# Antibody Fv mutants against a Streptomycetaceae DUF7660 family protein

The target, a DUF7660 family protein (its residues carry no chain prefix below): MPQPLNPGDRIPDQDAFAAFLARLHEDCRQRGDQWENVTLERFLEALAAWVSTGPAWYECNLQEPLPSDGNWTYLAHALMAATMYE

The starting Fv, with heavy (HC) and light (LC) chains each numbered sequentially: VH: QVQLVQSGSELKKPGASVKVSCKASGYTLTSRIFNWVRQAPGQGLEWMGWIVVYWGMPTYAQGFTGRFVFSLDTSVSTAYLQISSLKAEDTAVYYCARTLRDRNSSSSTREGLSVWGQGTTVTVSS VL: DIQMTQSPSTLSASVGDRVTITCRASQSIDDKLAWYQQKPGKAPKLLIYKASNLYSGVPSRFSGSGSGTEFTLTISSLQPDDFATYYCQQLYLVFRTFGQGTKLEIK

A model of the two together, with the target as the first chain:
């Protein structure tokens, strides 16, 4: 099954982000029992922790500075991380 | 009970590469993240990063974003650490570690590393 | 990054003593702290998670406390088996960091 976001993927605009959300939602529907963070509380906790790590993760792990404007790729990474990050 | 069994010690020359394996057994993928931790001789523990099994996506700590590659082979429940262009300062014990999630625990997502491999000593000398 | 500073670096104590090791975070980490014990040549073992929760199989003489930036590991009555190096680790951010370690020497 394809991942909602593969390494190197870009989410350039709102339409692409909406499509990413639909893929992530479908992954939750089909394989959500394999997600670490399936309750709203756990998901929000993981999302906050990942976002608090902030630009450093993006710069270290994607080898790019965090974009200063419309940041849909960053948001997609944050949401995908929130499903699994402990 | 989850066990992590690592590959044997390695003696390498500068410039070579090494690939350390960490095979999981016991509960099937109850922890969804493999952590890598380094300990240089006489030094403390250093978190190198992790790889998320479900997405196959690594996260590297600062200082480990170049010559270090985490990977998985889920068909044999094994995680790998590859270090290229070895330097003398890469001499260390390398551990893999996982959180063992207690199904009876509350919903905390940030528990400690409860299961550790035995460690793999990599020695880099000329 | 969150820096974790342990004190003391080395602690000498006798069997039966009550000992306390401290760990300070450079910013609040709520209760997202773990303590580990490591003996020479062995992998670390988890003692405490979420600042105060005793991990399964760990003797009850071990306890943890604290929140925010200040944390302590206490051994209420030191035993010979407790000779080891102790590490704290913050799990608040994705980039986990360990303290530098505290070597506990018996006698």
């Amino acid at each position: 099954m394809p991942q909602p976001l593969n390494p190197g993927d870009r989410i350039p605009d709102q339409d692409a982000f909406a499509a990413f959300l639909a893929r992530l939602h479908e992954d939750c529907r089909q394989r959500g029992d394999q997600w670490e963070n399936v309750t709203l509380e756990r998901f929000l906790e993981a999302l906050a922790a990942w976002v608090s790590t902030g630009p450093a993760w993006y710069e270290c792990n994607l080898q790019e500075p965090l974009p200063s404007d419309g940041n849909w790729t960053y948001l997609a990474h944050a949401l995908m991380a929130a499903t699994m990050y402990e | 009970q989850v066990q992590l069994v690592q590959s044997g010690s390695e003696l390498k020359k500068p410039g070579a590469s090494v690939k350390v394996s960490c095979k999981a057994s016991g509960y099937t993928l109850t922890s969804r993240i493999f952590n890598w931790v380094r300990q240089a001789p006489g030094q403390g523990l250093e978190w190198m990063g992790w790889i998320v099994v479900y997405w196959g996506m690594p996260t590297y700590a600062q200082g480990f974003t170049g010559r270090f590659v985490f990977s998985l082979d889920t068909s044999v429940s094994t995680a790998y650490l590859q270090i290229s262009s070895l330097k003398a300062e890469d001499t260390a014990v390398y551990y893999c570690a996982r959180t063992l999630r207690d199904r009876n625990s509350s919903s905390s997502t940030r528990e400690g590393l409860s299961v550790w491999g035995q460690g793999t000593t990599v020695t880099v000398s000329s | 990054d969150i820096q974790m500073t342990q004190s003391p670096s080395t602690l000498s104590a006798s069997v039966g003593d009550r000992v306390t090791i401290t760990c300070r975070a450079s910013q609040s980490i709520d209760d997202k702290l773990a303590w580990y014990q490591q003996k020479p040549g062995k992998a670390p073992k988890l003692l405490i998670y979420k600042a105060s929760n005793l991990y399964s199989g760990v003797p009850s003489r071990f306890s943890g406390s604290g929140s925010g930036t200040e944390f302590t590991l206490t051994i209420s009555s030191l035993q010979p088996d407790d000779f080891a190096t102790y590490y704290c680790q913050q799990l608040y951010l994705v980039f986990r960091t360990f303290g530098q370690g505290t070597k506990l020497e018996i006698k």

Nothing here was measured: all structures and binding outcomes are computed predictions.

## CDR-H2 at the Asp27–Arg31 helix

The first mutant, HC Tyr54→Arg/Ser107→Pro, underperformed the starting design in silico. HC Tyr54 had hydrogen-bonded to the target's Asp27 and Arg31 while packing against Gln34, Trp35 and Met84. Arginine formed a salt bridge with Asp27, but lost the Trp35 packing and put a positive charge beside Arg31, probably a poor trade. Neighbouring HC Trp55 also lost contacts, and HC Pro107 gave up a marginal one with Arg42.

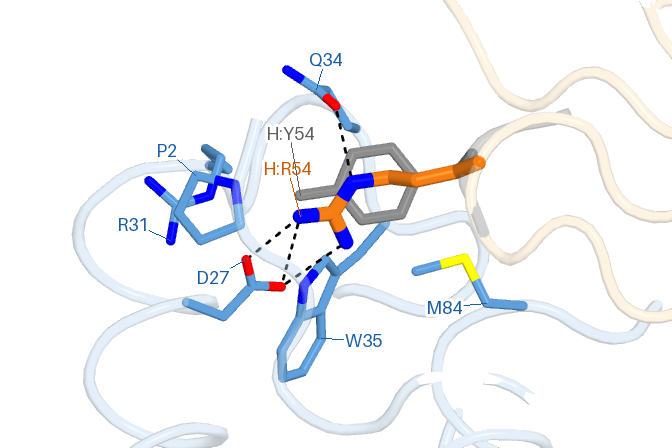
HC Tyr54→Arg near Asp27, Arg31 and Trp35, with the old side chain gray, the new one orange and target residues blue. In every panel, a dashed line is a polar contact in that particular model; only those that persist from model to model count as bonds in the text.

## CDR-L3 and the target's C-terminus

HC Ile33→Thr/LC Val94→Ile ranked level with the starting design. In CDR-L3, LC Ile94 kept valine's packing against Trp50, Thr53 and Tyr85, reached Trp57 and added a backbone hydrogen bond to Tyr85. The smaller HC Thr33, in CDR-H1, only grazed Glu86, and contacts with Arg42, Glu45 and Ser52 disappeared elsewhere. Gains and losses may have cancelled.

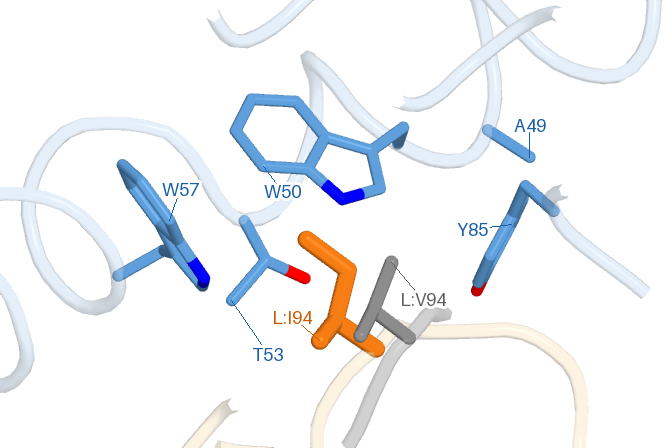
LC Val94→Ile among the target's Trp50, Thr53, Trp57 and Tyr85.

HC Ile33→Thr/Arg110→Asn ranked higher and became the incumbent, the design to beat. In CDR-H3, HC Arg110 had simply rested against Glu86, whereas the shorter asparagine also hydrogen-bonded to its backbone. HC Thr33 made no lasting contact, and HC Tyr54 gained a hydrogen bond to Trp35. The threonine's presence in the preceding tie points tentatively to HC Asn110, though neither mutation was tried alone.

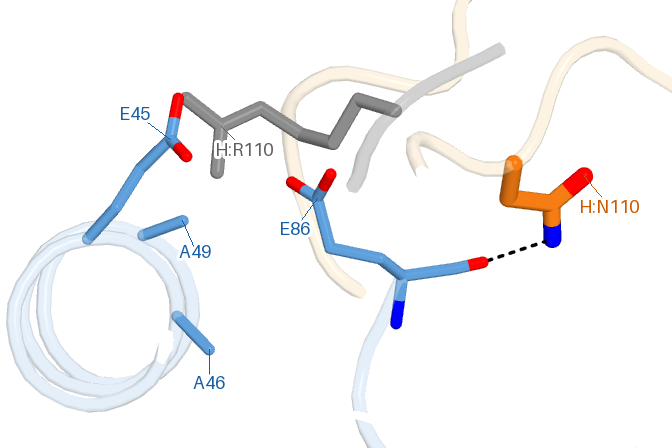
HC Arg110→Asn with the target's Glu45, Ala49 and Glu86.

LC Leu93→Asn/Arg96→Phe was expected to enhance affinity, and both mutations were carried forward. LC Asn93 packed against Thr53 where leucine had met Ser52, and LC Val94 traded Tyr85 for Trp57. LC Phe96 lost arginine's hydrogen bond and packing with Tyr85, and the HC Asn110 bond to Glu86 went too. These contacts do not readily explain the gain.

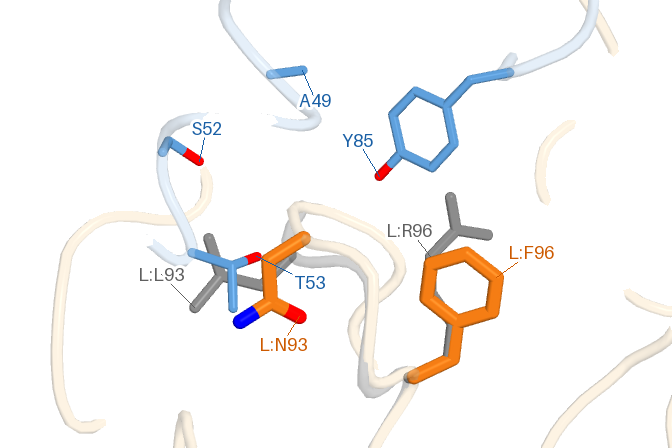
LC Leu93→Asn/Arg96→Phe beside the target's Ser52, Thr53 and Tyr85.

## CDR-H2 and the light-chain loops

HC Trp55→Leu/Pro58→Leu/LC Asn93→Ile ranked far lower than the incumbent. The mutant could not be placed reliably on the target, so only the old contacts offer clues. HC Trp55 had packed against Gln3, Pro4, Leu24, Asp27 and Met80, with hydrogen bonds to Thr83 and the Met80 backbone. Leucine has neither the broad ring nor its NH donor, making it the likeliest cause. However, the packing of HC Pro58 on Pro7 and LC Asn93 on Thr53 was also at stake.

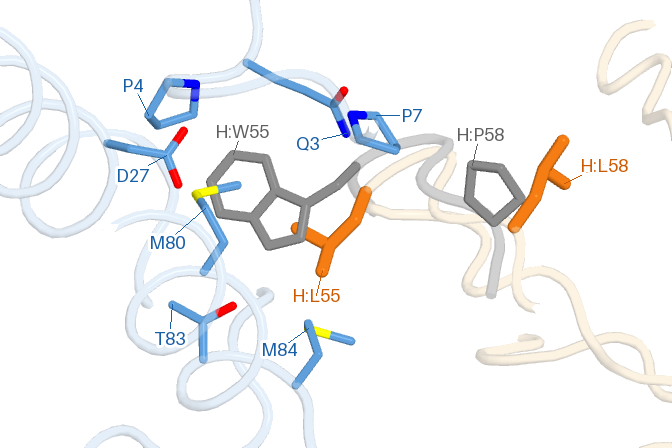
HC Trp55→Leu/Pro58→Leu with the target's Pro4, Pro7, Met80 and Thr83.

With HC Arg32→Phe/LC Lys32→Tyr/Asn93→His, predicted affinity was essentially unchanged, and the incumbent stayed. LC Tyr32 hydrogen-bonded to Glu45, where lysine no longer had a stable contact, and LC His93 met Thr53 much as asparagine had. HC Phe32 lost only faint contacts with Met84 and Glu86. An extra hydrogen bond, then, did not guarantee a better rank.

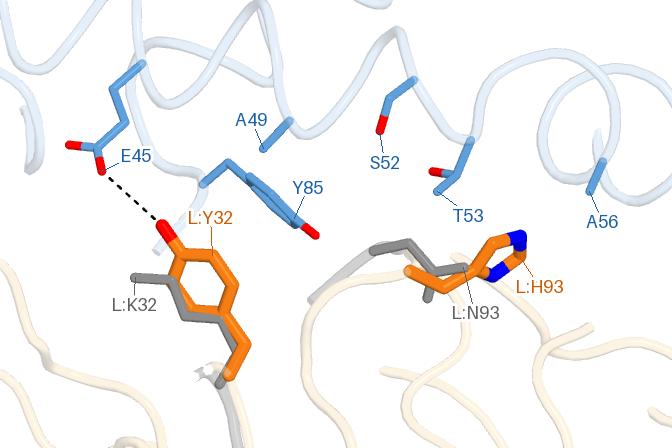
LC Asn93→His/Lys32→Tyr near the target's Glu45 and Thr53.

HC Tyr54→Phe/Trp55→Thr/Gly56→Pro underperformed badly in silico, and no trustworthy complex emerged. Phenylalanine lacks the hydroxyl with which HC Tyr54 could bond to Asp27, Arg31 and Trp35, and threonine is too small to cover the surface under HC Trp55. HC Gly56 had hardly reached Pro7, but proline there could have distorted the loop. Any of these might have contributed.

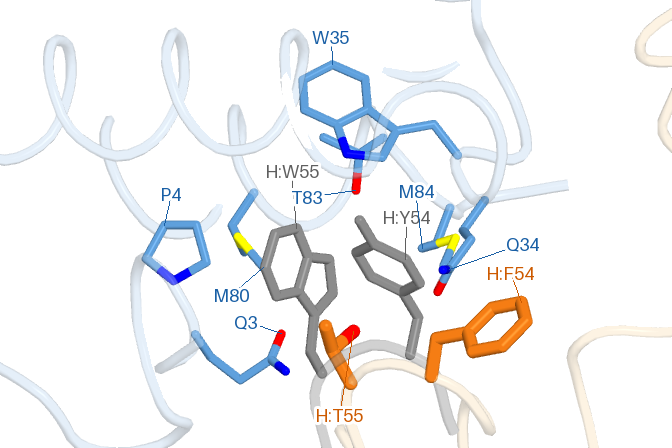
HC Trp55→Thr/Tyr54→Phe with the target's Trp35, Met80, Thr83 and Met84.

HC Val52→Ile/Gly56→Glu/Ser106→Arg outperformed the incumbent in silico and replaced it. HC Ile52 kept valine's packing against Met84, while HC Glu56 only brushed Gln3 and Pro7, and HC Arg106 came marginally within reach of Arg42. The clearer changes were indirect: HC Met57 moved from Pro7 onto the target's Trp50 and Trp57, and HC Asn110 made a backbone hydrogen bond with Glu86. Seating a flexible methionine against aromatic rings plausibly helped, though no single mutation can be credited.

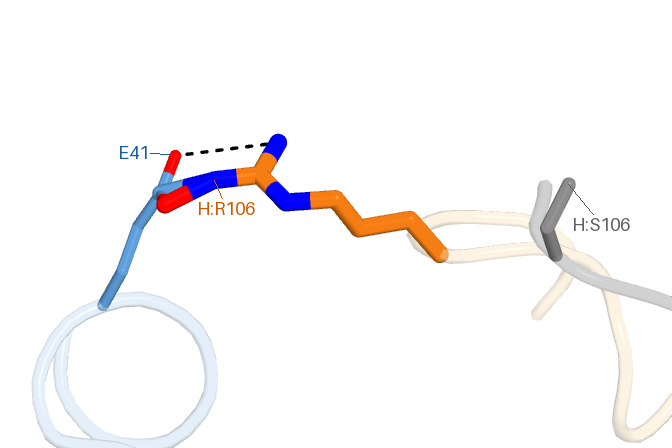
HC Ser106→Arg near the target's Glu41, with the old binder laid onto the new pose.

HC Tyr54→Ser/Glu56→Ala/Arg106→Glu was expected to reduce affinity sharply. HC Ser54 lost tyrosine's hydrogen bonds and ring packing, leaving only glancing contact with Gln3 and Met84. HC Trp55 slipped off Leu24, and HC Met57 off Trp50 and His77. Since the other two mutations replaced residues that scarcely met the target, the missing tyrosine was the probable cause.

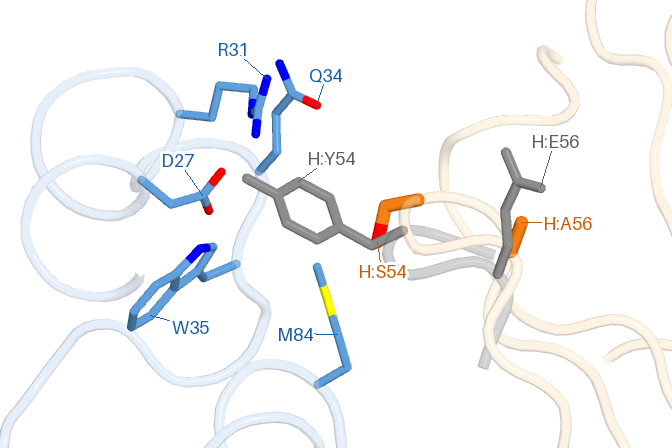
HC Tyr54→Ser/Glu56→Ala with the target's Asp27, Arg31, Trp35 and Met84.

## CDR-H3 and the surface around Tyr85 and Glu86

HC Arg106→Pro/Thr109→Ser made no appreciable difference to the ranking and was not kept. HC Pro106 dropped the faint Arg42 contact, and HC Ser109 skimmed Glu86 just as threonine had. Both positions seemed peripheral in this design.

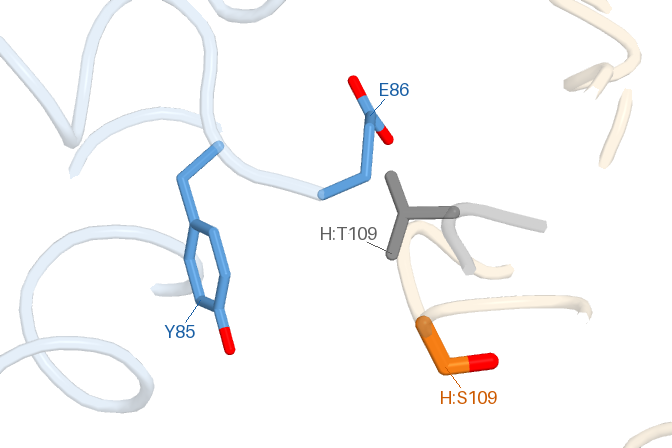
HC Thr109→Ser beside the target's Tyr85 and Glu86.

HC Leu29→Phe/Glu111→Tyr/LC Phe96→Arg ranked higher, giving a new incumbent. The restored LC Arg96 packed against Tyr85 and hydrogen-bonded to it, which phenylalanine had not managed. Neither new HC aromatic held a target contact, yet HC Arg32 now packed against Glu86 and HC Thr33 hydrogen-bonded to it, while HC Asn110 lost its backbone bond.

Removing a negative charge and adding a positive one may have suited the acidic C-terminus, or the aromatics may have reshaped the loops. Removing LC Arg96 had also been part of an improvement, so the arginine alone cannot be credited.

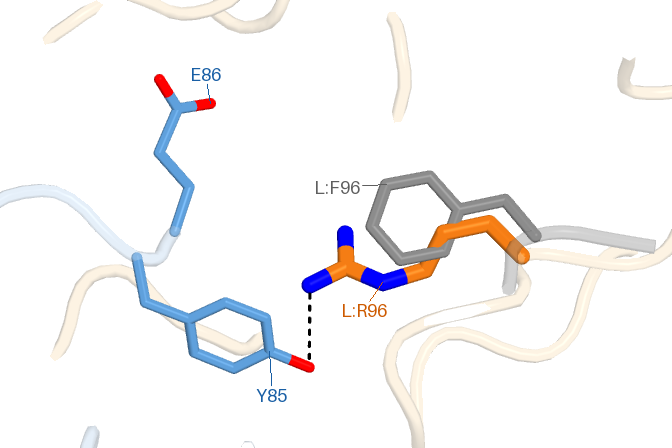
LC Phe96→Arg next to the target's Tyr85 and Glu86.

HC Asn110→Arg/Ser114→Asp/LC Tyr92→Gln performed on a par with the incumbent in silico and was set aside. HC Arg110 formed a salt bridge with Glu45 and engaged Tyr85 and Glu86, far more than asparagine was then doing. However, HC Arg32 lost its Glu36 salt bridge and HC Thr99 its Glu86 hydrogen bond, perhaps offsetting this. HC Asp114 stayed off the target, and LC Gln92 shed only faint contacts. Asparagine at HC 110 was apparently no general requirement.

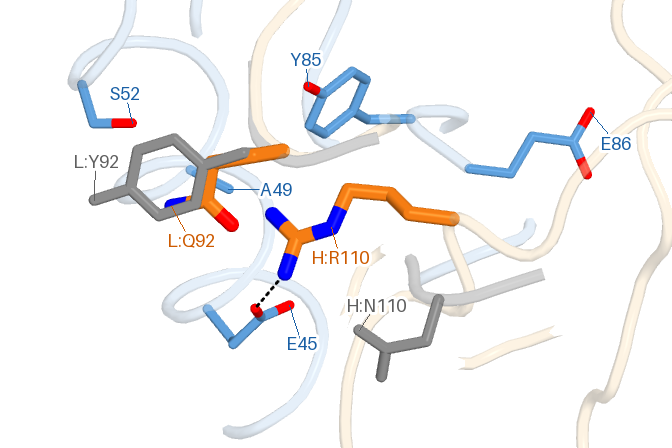
HC Asn110→Arg/LC Tyr92→Gln with the target's Glu45, Ser52, Tyr85 and Glu86.

## The heavy-chain loops and CDR-L3

HC Ser31→Asn/Glu56→Phe tied with the incumbent, which was retained. HC Asn31 lay at the fringe of Gln34, Glu36 and Met84, and HC Phe56 engaged Gln3 and Pro7 no more than glutamate had. HC Arg32 lost its Glu86 salt bridge without an evident penalty. Extra bulk seemed to offer little at these edges.

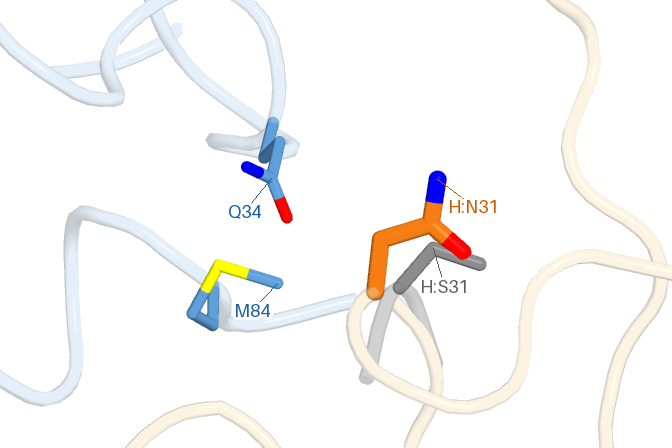
HC Ser31→Asn near the target's Gln34 and Met84.

HC Thr59→Leu/Ser107→Ala/Ser108→Asp ranked lower. HC Leu59 still packed against Trp57 but lost threonine's hydrogen bond to it, although the HC Pro58 backbone picked one up. HC Ala107 lost serine's bond to Glu45, and HC Asp108 lost light contact with Asn37 and Arg42. Hydrogen bonds to Asn61, Arg42 and Glu86 vanished elsewhere. Removing the small hydroxyl side chains probably loosened a wider polar network.

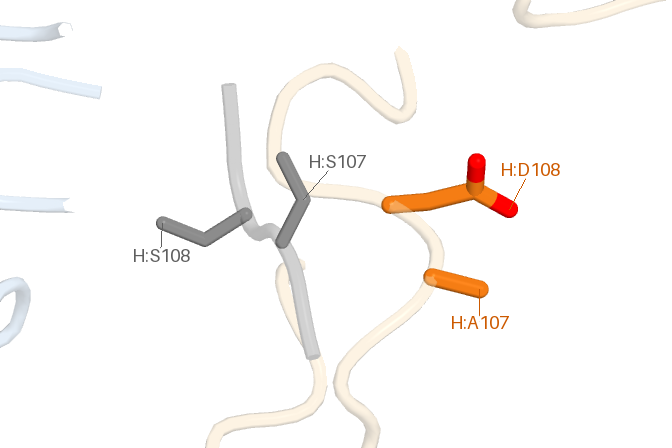
HC Ser108→Asp/Ser107→Ala, with the old binder laid onto the new pose and no target residue close enough to draw.

For HC Trp55→Ser/Arg106→Trp/LC Phe95→Met, the prediction was a large loss of affinity, with no dependable binding mode. Serine could hardly replace the tryptophan's packing from Pro4 and Leu24 across to Trp35 and Met80. Methionine also removed the LC Phe95 ring from Thr53, Ala56 and Trp57, while HC Arg106 had been marginal. Losing HC Trp55 was again the leading suspect, though it was never isolated.

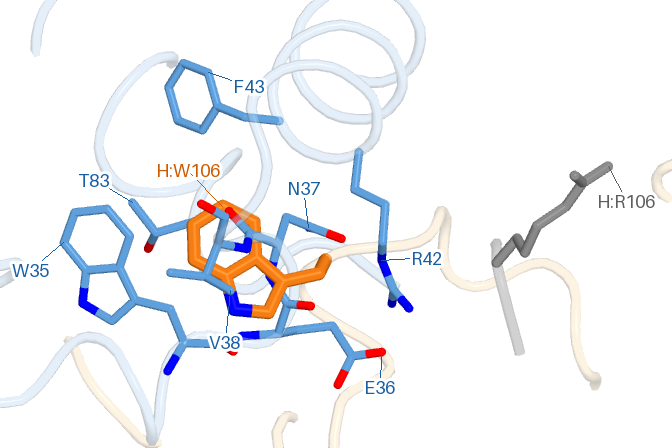
HC Arg106→Trp near the target's Trp35, Asn37 and Arg42, with the mutant laid onto the earlier design's pose.

## What this target wants from a binder

The best design carried HC Leu29→Phe/Ile33→Thr/Val52→Ile/Gly56→Glu/Ser106→Arg/Arg110→Asn/Glu111→Tyr and LC Leu93→Asn, with LC Arg96 restored. It ranked far higher than the start, with a confidently modelled interface.

Its sequence: VH: QVQLVQSGSELKKPGASVKVSCKASGYTFTSRTFNWVRQAPGQGLEWMGWIIVYWEMPTYAQGFTGRFVFSLDTSVSTAYLQISSLKAEDTAVYYCARTLRDRNSRSSTNYGLSVWGQGTTVTVSS VL: DIQMTQSPSTLSASVGDRVTITCRASQSIDDKLAWYQQKPGKAPKLLIYKASNLYSGVPSRFSGSGSGTEFTLTISSLQPDDFATYYCQQLYNVFRTFGQGTKLEIK

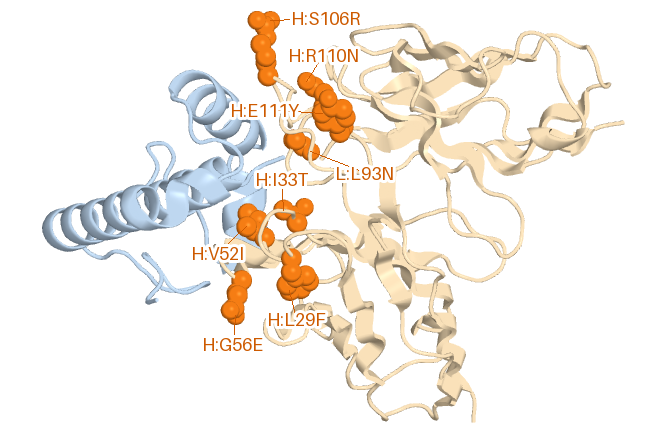
The whole final complex, with the target pale blue, the binder pale orange and side chains that differ from the start as orange spheres.

Above all, the predictions favor two CDR-H2 aromatics that both pack and hydrogen-bond: HC Tyr54 against Asp27, Arg31 and Trp35, and HC Trp55 against Pro4, Leu24, Met80 and Thr83. Every mutant that replaced either ranked lower, always alongside other mutations.

They also favor hydrophobic side chains over the target's nonpolar surface: HC Ile52 at Ala81 and Met84, HC Trp50 at Tyr85, and HC Met57, LC Val94 and LC Phe95 around the target's Trp50, Thr53 and Trp57. Hydrogen-bonding or basic residues appear to suit the polar parts, with HC Arg32, Thr33, Thr99 and Arg101 at Glu36 and Glu86, HC Ser107 at Glu45, and HC Thr59 at Trp57. HC 31, 56, 106 and 109 looked more tolerant.

The predictions argue against shrinking the CDR-H2 aromatics, placing a positive charge beside Arg31, or stripping the hydroxyls from HC Thr59 and Ser107 together.